We start with a 74-residue minibinder that rests its second and third helices against a mostly helical face of its target, a bacterial BON domain-containing protein.

Here is the target: MDQKENQTDLKITQQIRQSVMADGSLSFTAKNVKIITAGGKVTLRGPVKTDAERSAIEAAARKVAGVSQVDNQIEVKK

And here is the starting design: SAEEILMKLSEEQFNYLLRSYKEFRRAAKAEGISREEMEEHFQEFILDELDGQVDEEEAYEIVEYFEKIVKKEQ

The binder gathers F24, A27, A28, E31, I33, M38 and H41 around the target's F28. Its Y16 and F45 lie against target R17, and its E31 and D48 form salt bridges with target K49 and K34, respectively.

All the structures and effects we discuss come from computation, not from experiment. Each step makes replacements in the best design so far, which we call the parent sequence.

## Step 1: positions 31 and 48

We begin with E to W at position 31 and D to Y at position 48. Besides its salt bridge, E31 touches target S27 and F28 and hydrogen-bonds to the F28 backbone; D48 pairs with target K34. The prediction: probably a worse binder, so the parent stays. No reliable pose emerges. Giving up two acids that face lysines may be the cost, but we cannot separate the replacements.

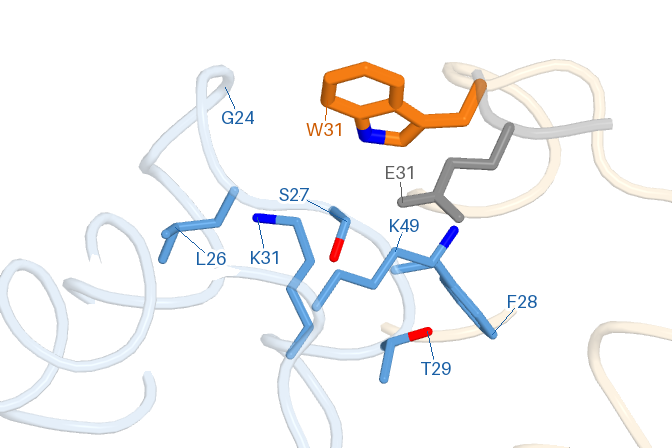
E to W at position 31, old side chain gray and new orange, with target residues including S27, F28 and K49 in blue. Throughout, dashed lines are the polar contacts of just the one model drawn; the text counts only contacts that most of the models share.

## Step 2: position 23

Next is E to H at position 23, where the glutamate only grazes target M21 and A22. Taken on its own, this replacement appears binding-neutral in the model, and we keep the parent. The pose is too uncertain to say what the histidine touches.

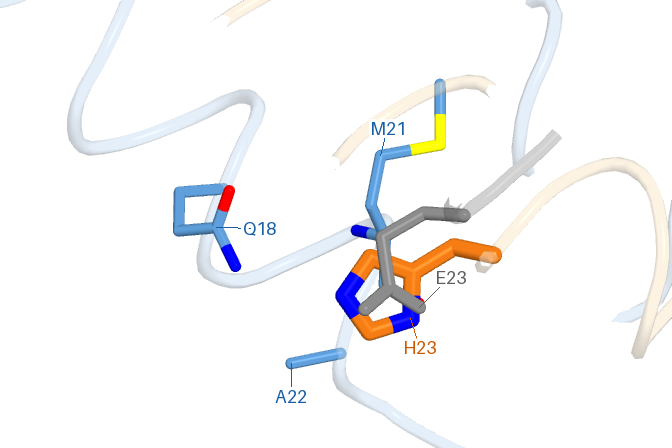
E to H at position 23, with target Q18, M21 and A22.

## Step 3: position 28

We try A to V at position 28, where the alanine sits against target F28. Binding drops, per the model, and the alanine stays. We have no dependable pose, but a branched side chain may be too bulky so close to the ring.

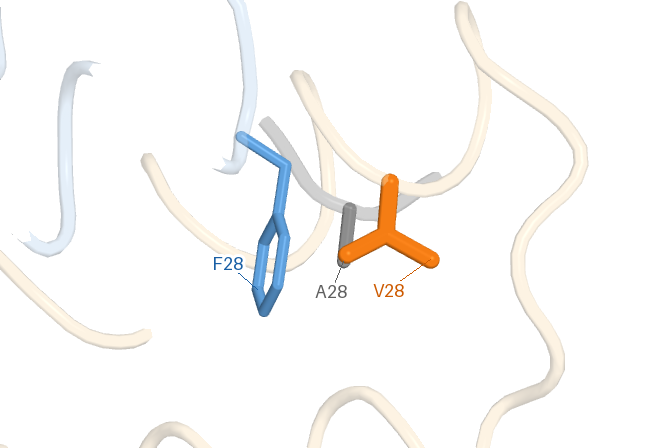
A to V at position 28, with target F28.

## Step 4: positions 28 and 45

Now A to L at position 28 comes with F to T at position 45. The old residues touch target F28 and R17, respectively. When this pair is modeled, the complex is destabilized, and neither is kept. The pose is again uncertain. Crowding at 28 would fit the valine result, though the threonine could also contribute.

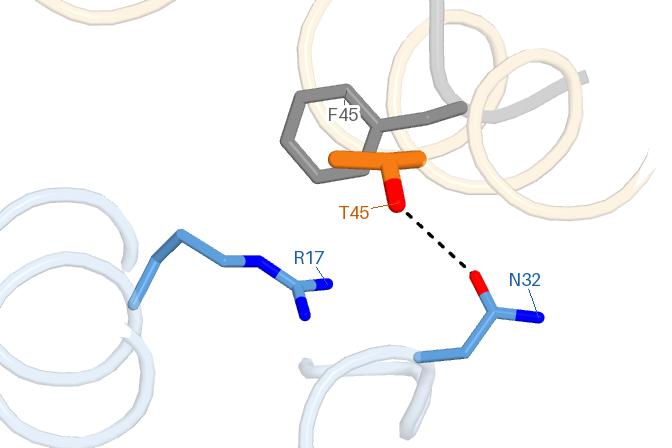
F to T at position 45, with target R17 and N32.

## Step 5: position 49

Consider E to D at position 49, in the third helix, where the glutamate just brushes target R17. As far as predicted binding goes, this is highly beneficial, and it gives us a new parent sequence.

D49 forms a salt bridge with target R17 and rests against target T13. Elsewhere, binder E12 gains a salt bridge to target K11, while binder S20 and F45 meet target M21 and N32, respectively. Aspartate carries the same charge on a chain one carbon shorter, which probably suits the arginine's position and lets the surfaces settle together.

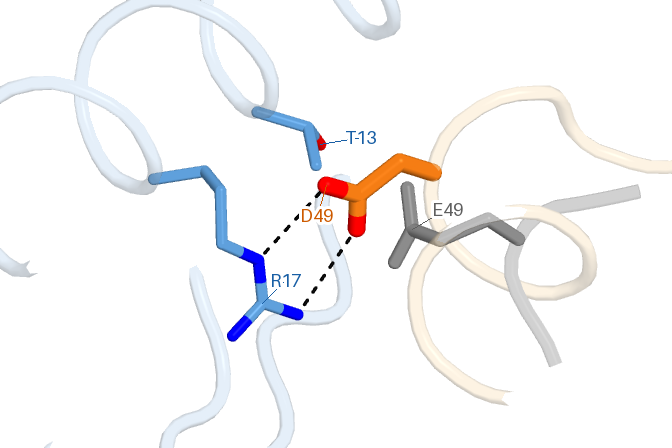
E to D at position 49, with target T13 and R17.

## Step 6: position 23

We return to E to H at position 23, with the glutamate now lying against target M21. With histidine in place, the binder is predicted to outperform its parent, and we carry it forward. H23 contacts both M21 and A22 of the target, and binder D51 gains a hydrogen bond to target N6. A ring plausibly covers this nonpolar patch better than an acid. The same replacement is neutral in step 2, so its value seems to depend on D49.

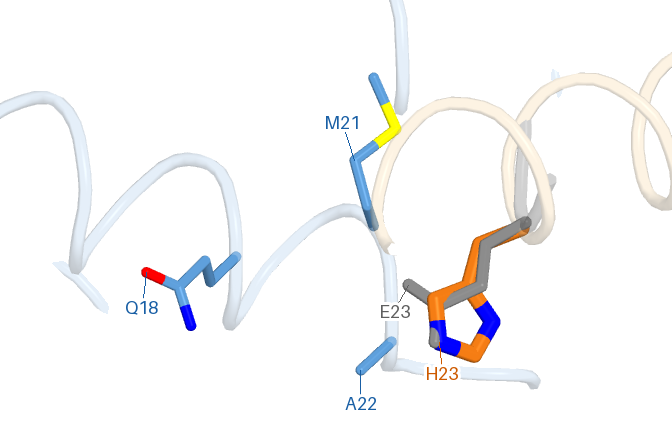
E to H at position 23, beside target Q18, M21 and A22.

## Step 7: position 20

Take S to L at position 20, another neighbor of target M21. The model's verdict: probably a worse binder, so serine stays. Leucine reaches target R17, Q18 and M21, but binder E12 loses its packing and hydrogen bond with target Q14, and binder Y16 leaves target R17. The larger residue seems to make its contacts at its neighbors' expense.

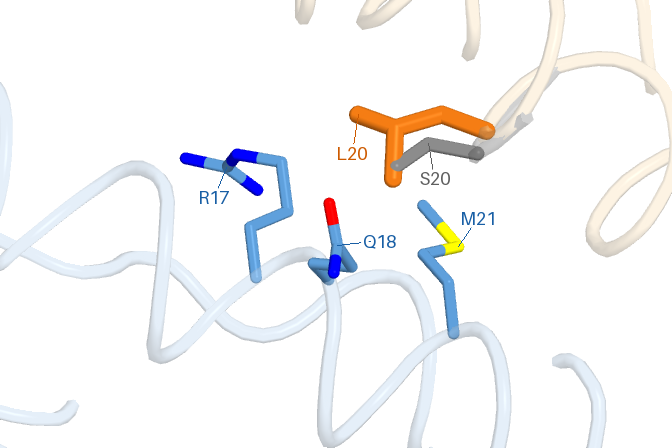
S to L at position 20, with target R17, Q18 and M21.

## Step 8: positions 41 and 51

Here we combine H to K at position 41 with D to P at position 51. H41 touches target F28 and N32, hydrogen-bonding to the latter; D51, in a loop, bonds to target N6. Together, the replacements appear neutral for predicted binding, and neither is kept. Lysine still touches both partners, and proline meets target L10. The two lost hydrogen bonds may matter little, or the new packing may offset them.

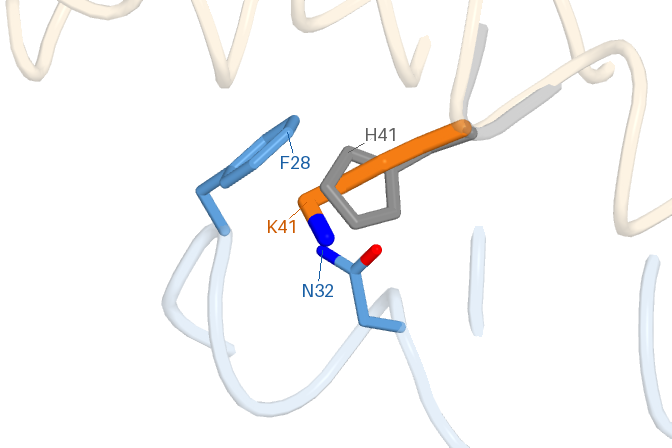
H to K at position 41, with target F28 and N32.

## Step 9: positions 20 and 54

We try S to L at position 20 alongside V to L at position 54. S20 touches target M21, while V54 has no lasting contact with the target. Computed binding falls, and the parent stands. L54 stays off the interface, and L20 makes the same contacts as in step 7, with the same losses at binder E12 and Y16. Binder D49 gains a backbone hydrogen bond with target Q14 and binder D51 meets target L10, apparently too little to compensate.

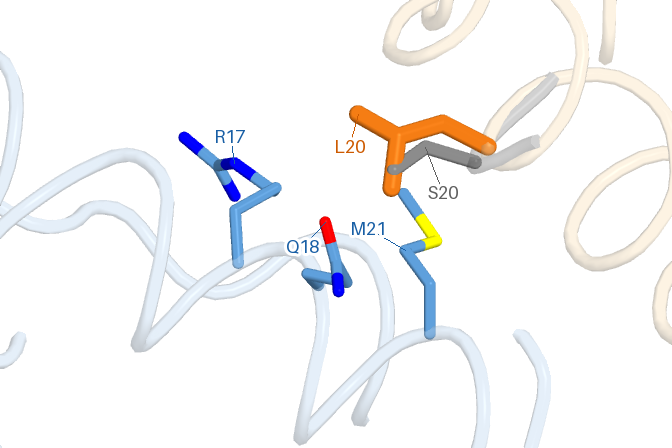
S to L at position 20, beside target R17, Q18 and M21.

## Step 10: position 45

Next comes F to N at position 45, whose ring lies against target R17, M21 and N32. When this is modeled, the complex is stabilized, and N45 joins the parent sequence. Asparagine keeps the contact with target R17 and hydrogen-bonds to target N32. Binder A27 now meets target F28, and binder F42 meets target M21. Removing the large ring may allow a closer fit.

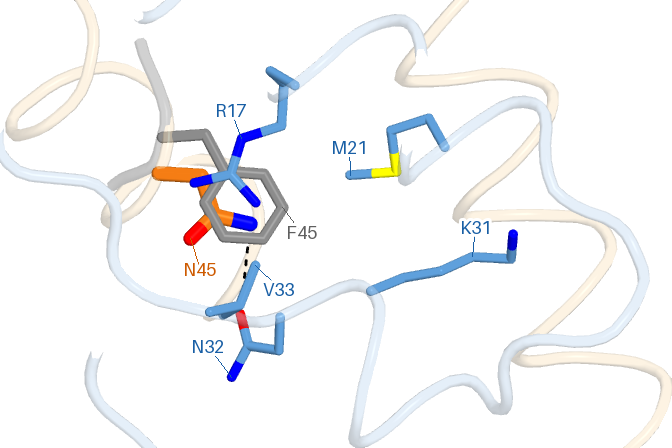
F to N at position 45, with target R17, M21 and N32.

## Step 11: position 48

D to N at position 48 removes a charge from a residue that now only skims target K34. For predicted binding, the replacement is neutral, and D48 stays. Asparagine makes the same marginal contact, suggesting that the charge contributes little in this parent.

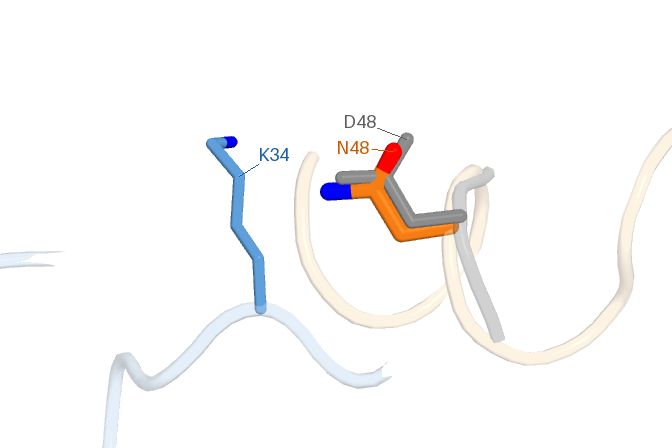
D to N at position 48, with target K34.

## Step 12: position 31

E to D at position 31 shortens the acid that touches target S27 and F28, bonds to the F28 backbone and pairs with target K49. With aspartate in place, the binder is predicted to match the parent, which we retain. D31 keeps both interactions with target F28 and loses the others, so the salt bridge looks dispensable.

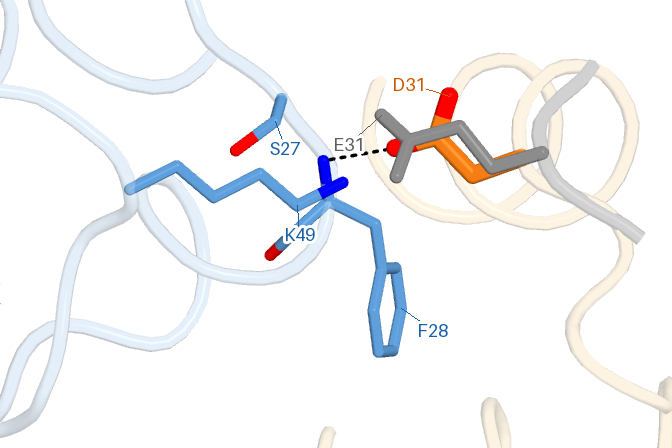
E to D at position 31, with target S27, F28 and K49.

## Step 13: position 19

Now we make R to L at position 19, where the arginine lightly brushes target Q18. The prediction: probably a neutral change, and it is not kept. Leucine finds no steady partner, so there is likely little to gain or lose here.

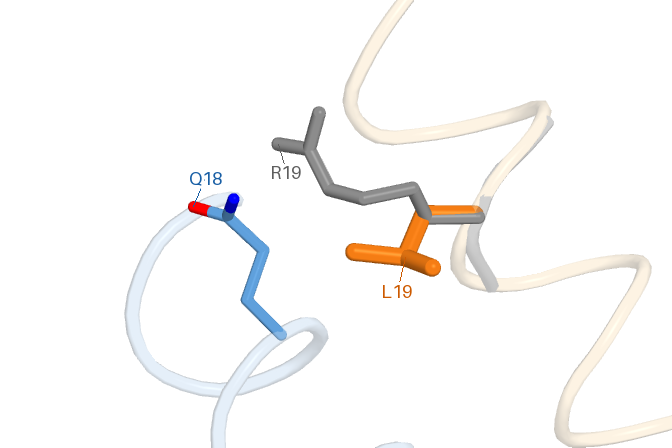
R to L at position 19, with target Q18.

## Step 14: position 33

I to V at position 33 trims a loop residue that leans on target F28. By itself, this appears binding-neutral in the model, and isoleucine stays. Valine still reaches the ring, so the extra carbon seems unnecessary.

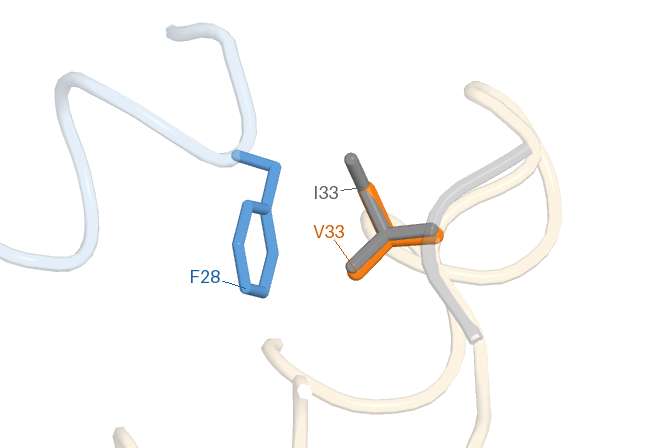
I to V at position 33, with target F28.

## Step 15: position 30

We try A to R at position 30, a second-helix site with no persistent target contact. Binding holds steady, per the model, and the parent is unchanged. Arginine just reaches target G24 and L26, presumably too lightly to matter.

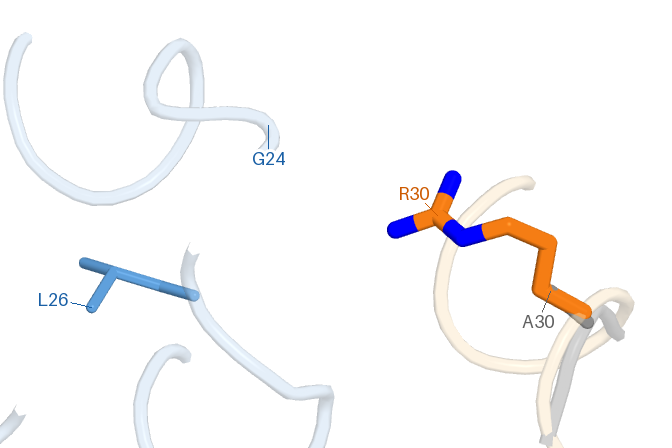
A to R at position 30, with target G24 and L26.

## Step 16: positions 45 and 51

This step pairs N to I at position 45 with D to P at position 51. N45 touches target R17 and hydrogen-bonds to target N32, while D51 bonds to target N6. The modeled complex is stabilized, and both replacements enter the parent sequence.

Both hydrogen bonds disappear. I45 rests on target R17, P51 grazes target L10, and binder D49 adds packing against target R17. Isoleucine may suit the arginine's nonpolar stem, and proline may stiffen the loop, but neither is tested alone, so the credit belongs to the pair.

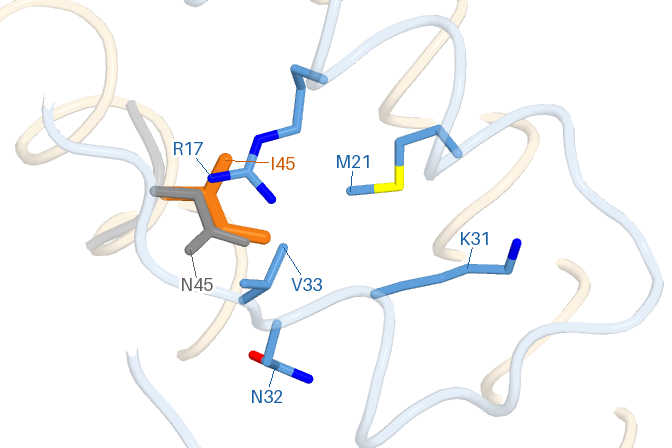
N to I at position 45, with target R17, M21 and N32.

## Step 17: position 41

Consider H to T at position 41, where histidine touches target F28 and hydrogen-bonds to target N32. As far as computed binding goes, this is neutral, and H41 remains. Threonine contacts both without the hydrogen bond, and binder I45 now reaches target N32. As with lysine, packing seems to be enough.

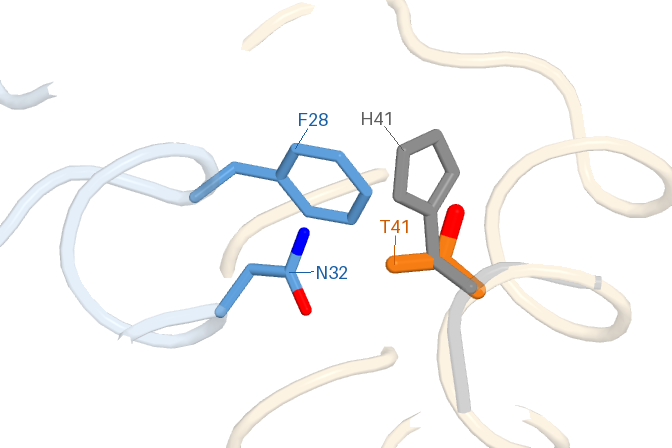
H to T at position 41, with target F28 and N32.

## Step 18: position 31

We revisit E to D at position 31, with the glutamate still engaging target S27, F28 and K49. The resulting binder is expected to match its parent, so E31 stays. Again aspartate holds only the packing and backbone hydrogen bond with target F28, which may be the useful part of this contact.

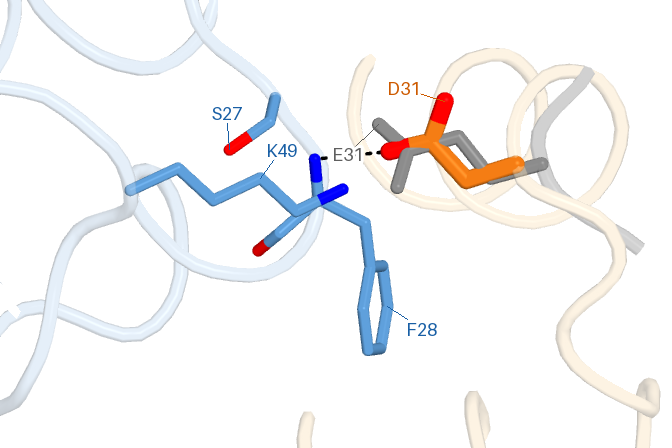
E to D at position 31, beside target S27, F28 and K49.

## Step 19: position 33

I to L at position 33 moves the branch point of a side chain touching target F28. The model's call: probably a neutral change, and we keep the parent. Leucine holds that contact, although binder M38 loses its own with the ring. This edge of the cluster seems to tolerate some rearrangement.

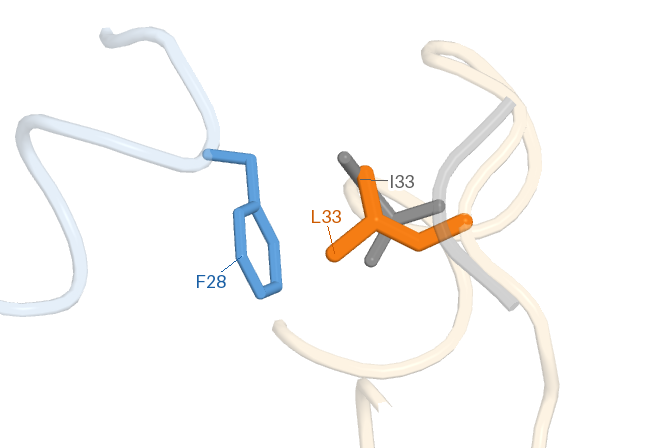
I to L at position 33, with target F28.

## What the target wants

Here is the best design overall: SAEEILMKLSEEQFNYLLRSYKHFRRAAKAEGISREEMEEHFQEIILDDLPGQVDEEEAYEIVEYFEKIVKKEQ

It carries E to H at position 23, F to I at position 45, E to D at position 49 and D to P at position 51. It is predicted to bind far better than the starting design, with a confidently modeled interface.

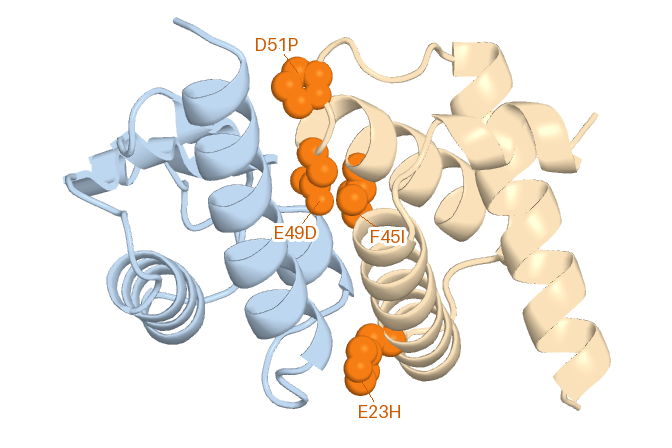
The final complex, target pale blue and binder pale orange, with side chains that differ from the start as orange spheres.

The predictions favor a binder that covers three patches. At target R17, they favor the short acid D49, the largest single gain, supported by binder Y16 and by binder E12 reaching target K11 and Q14. Position 45 does better with asparagine than phenylalanine, and better again with isoleucine when proline accompanies it at 51.

At target M21 and A22, they favor histidine at binder position 23 once D49 is present, with binder S20, F24 and F42 around the methionine.

At target F28, they favor a nonpolar cradle of binder F24, A28, I33 and M38, plus an acid of either length at 31 to bond with the target backbone. Position 33 also accepts valine or leucine, and 41 accepts threonine.

What the predictions suggest avoiding is extra bulk at binder positions 20 and 28, and trading the acids at 31 and 48 for aromatics together. They favor side chains that fit while leaving their neighbors' contacts intact.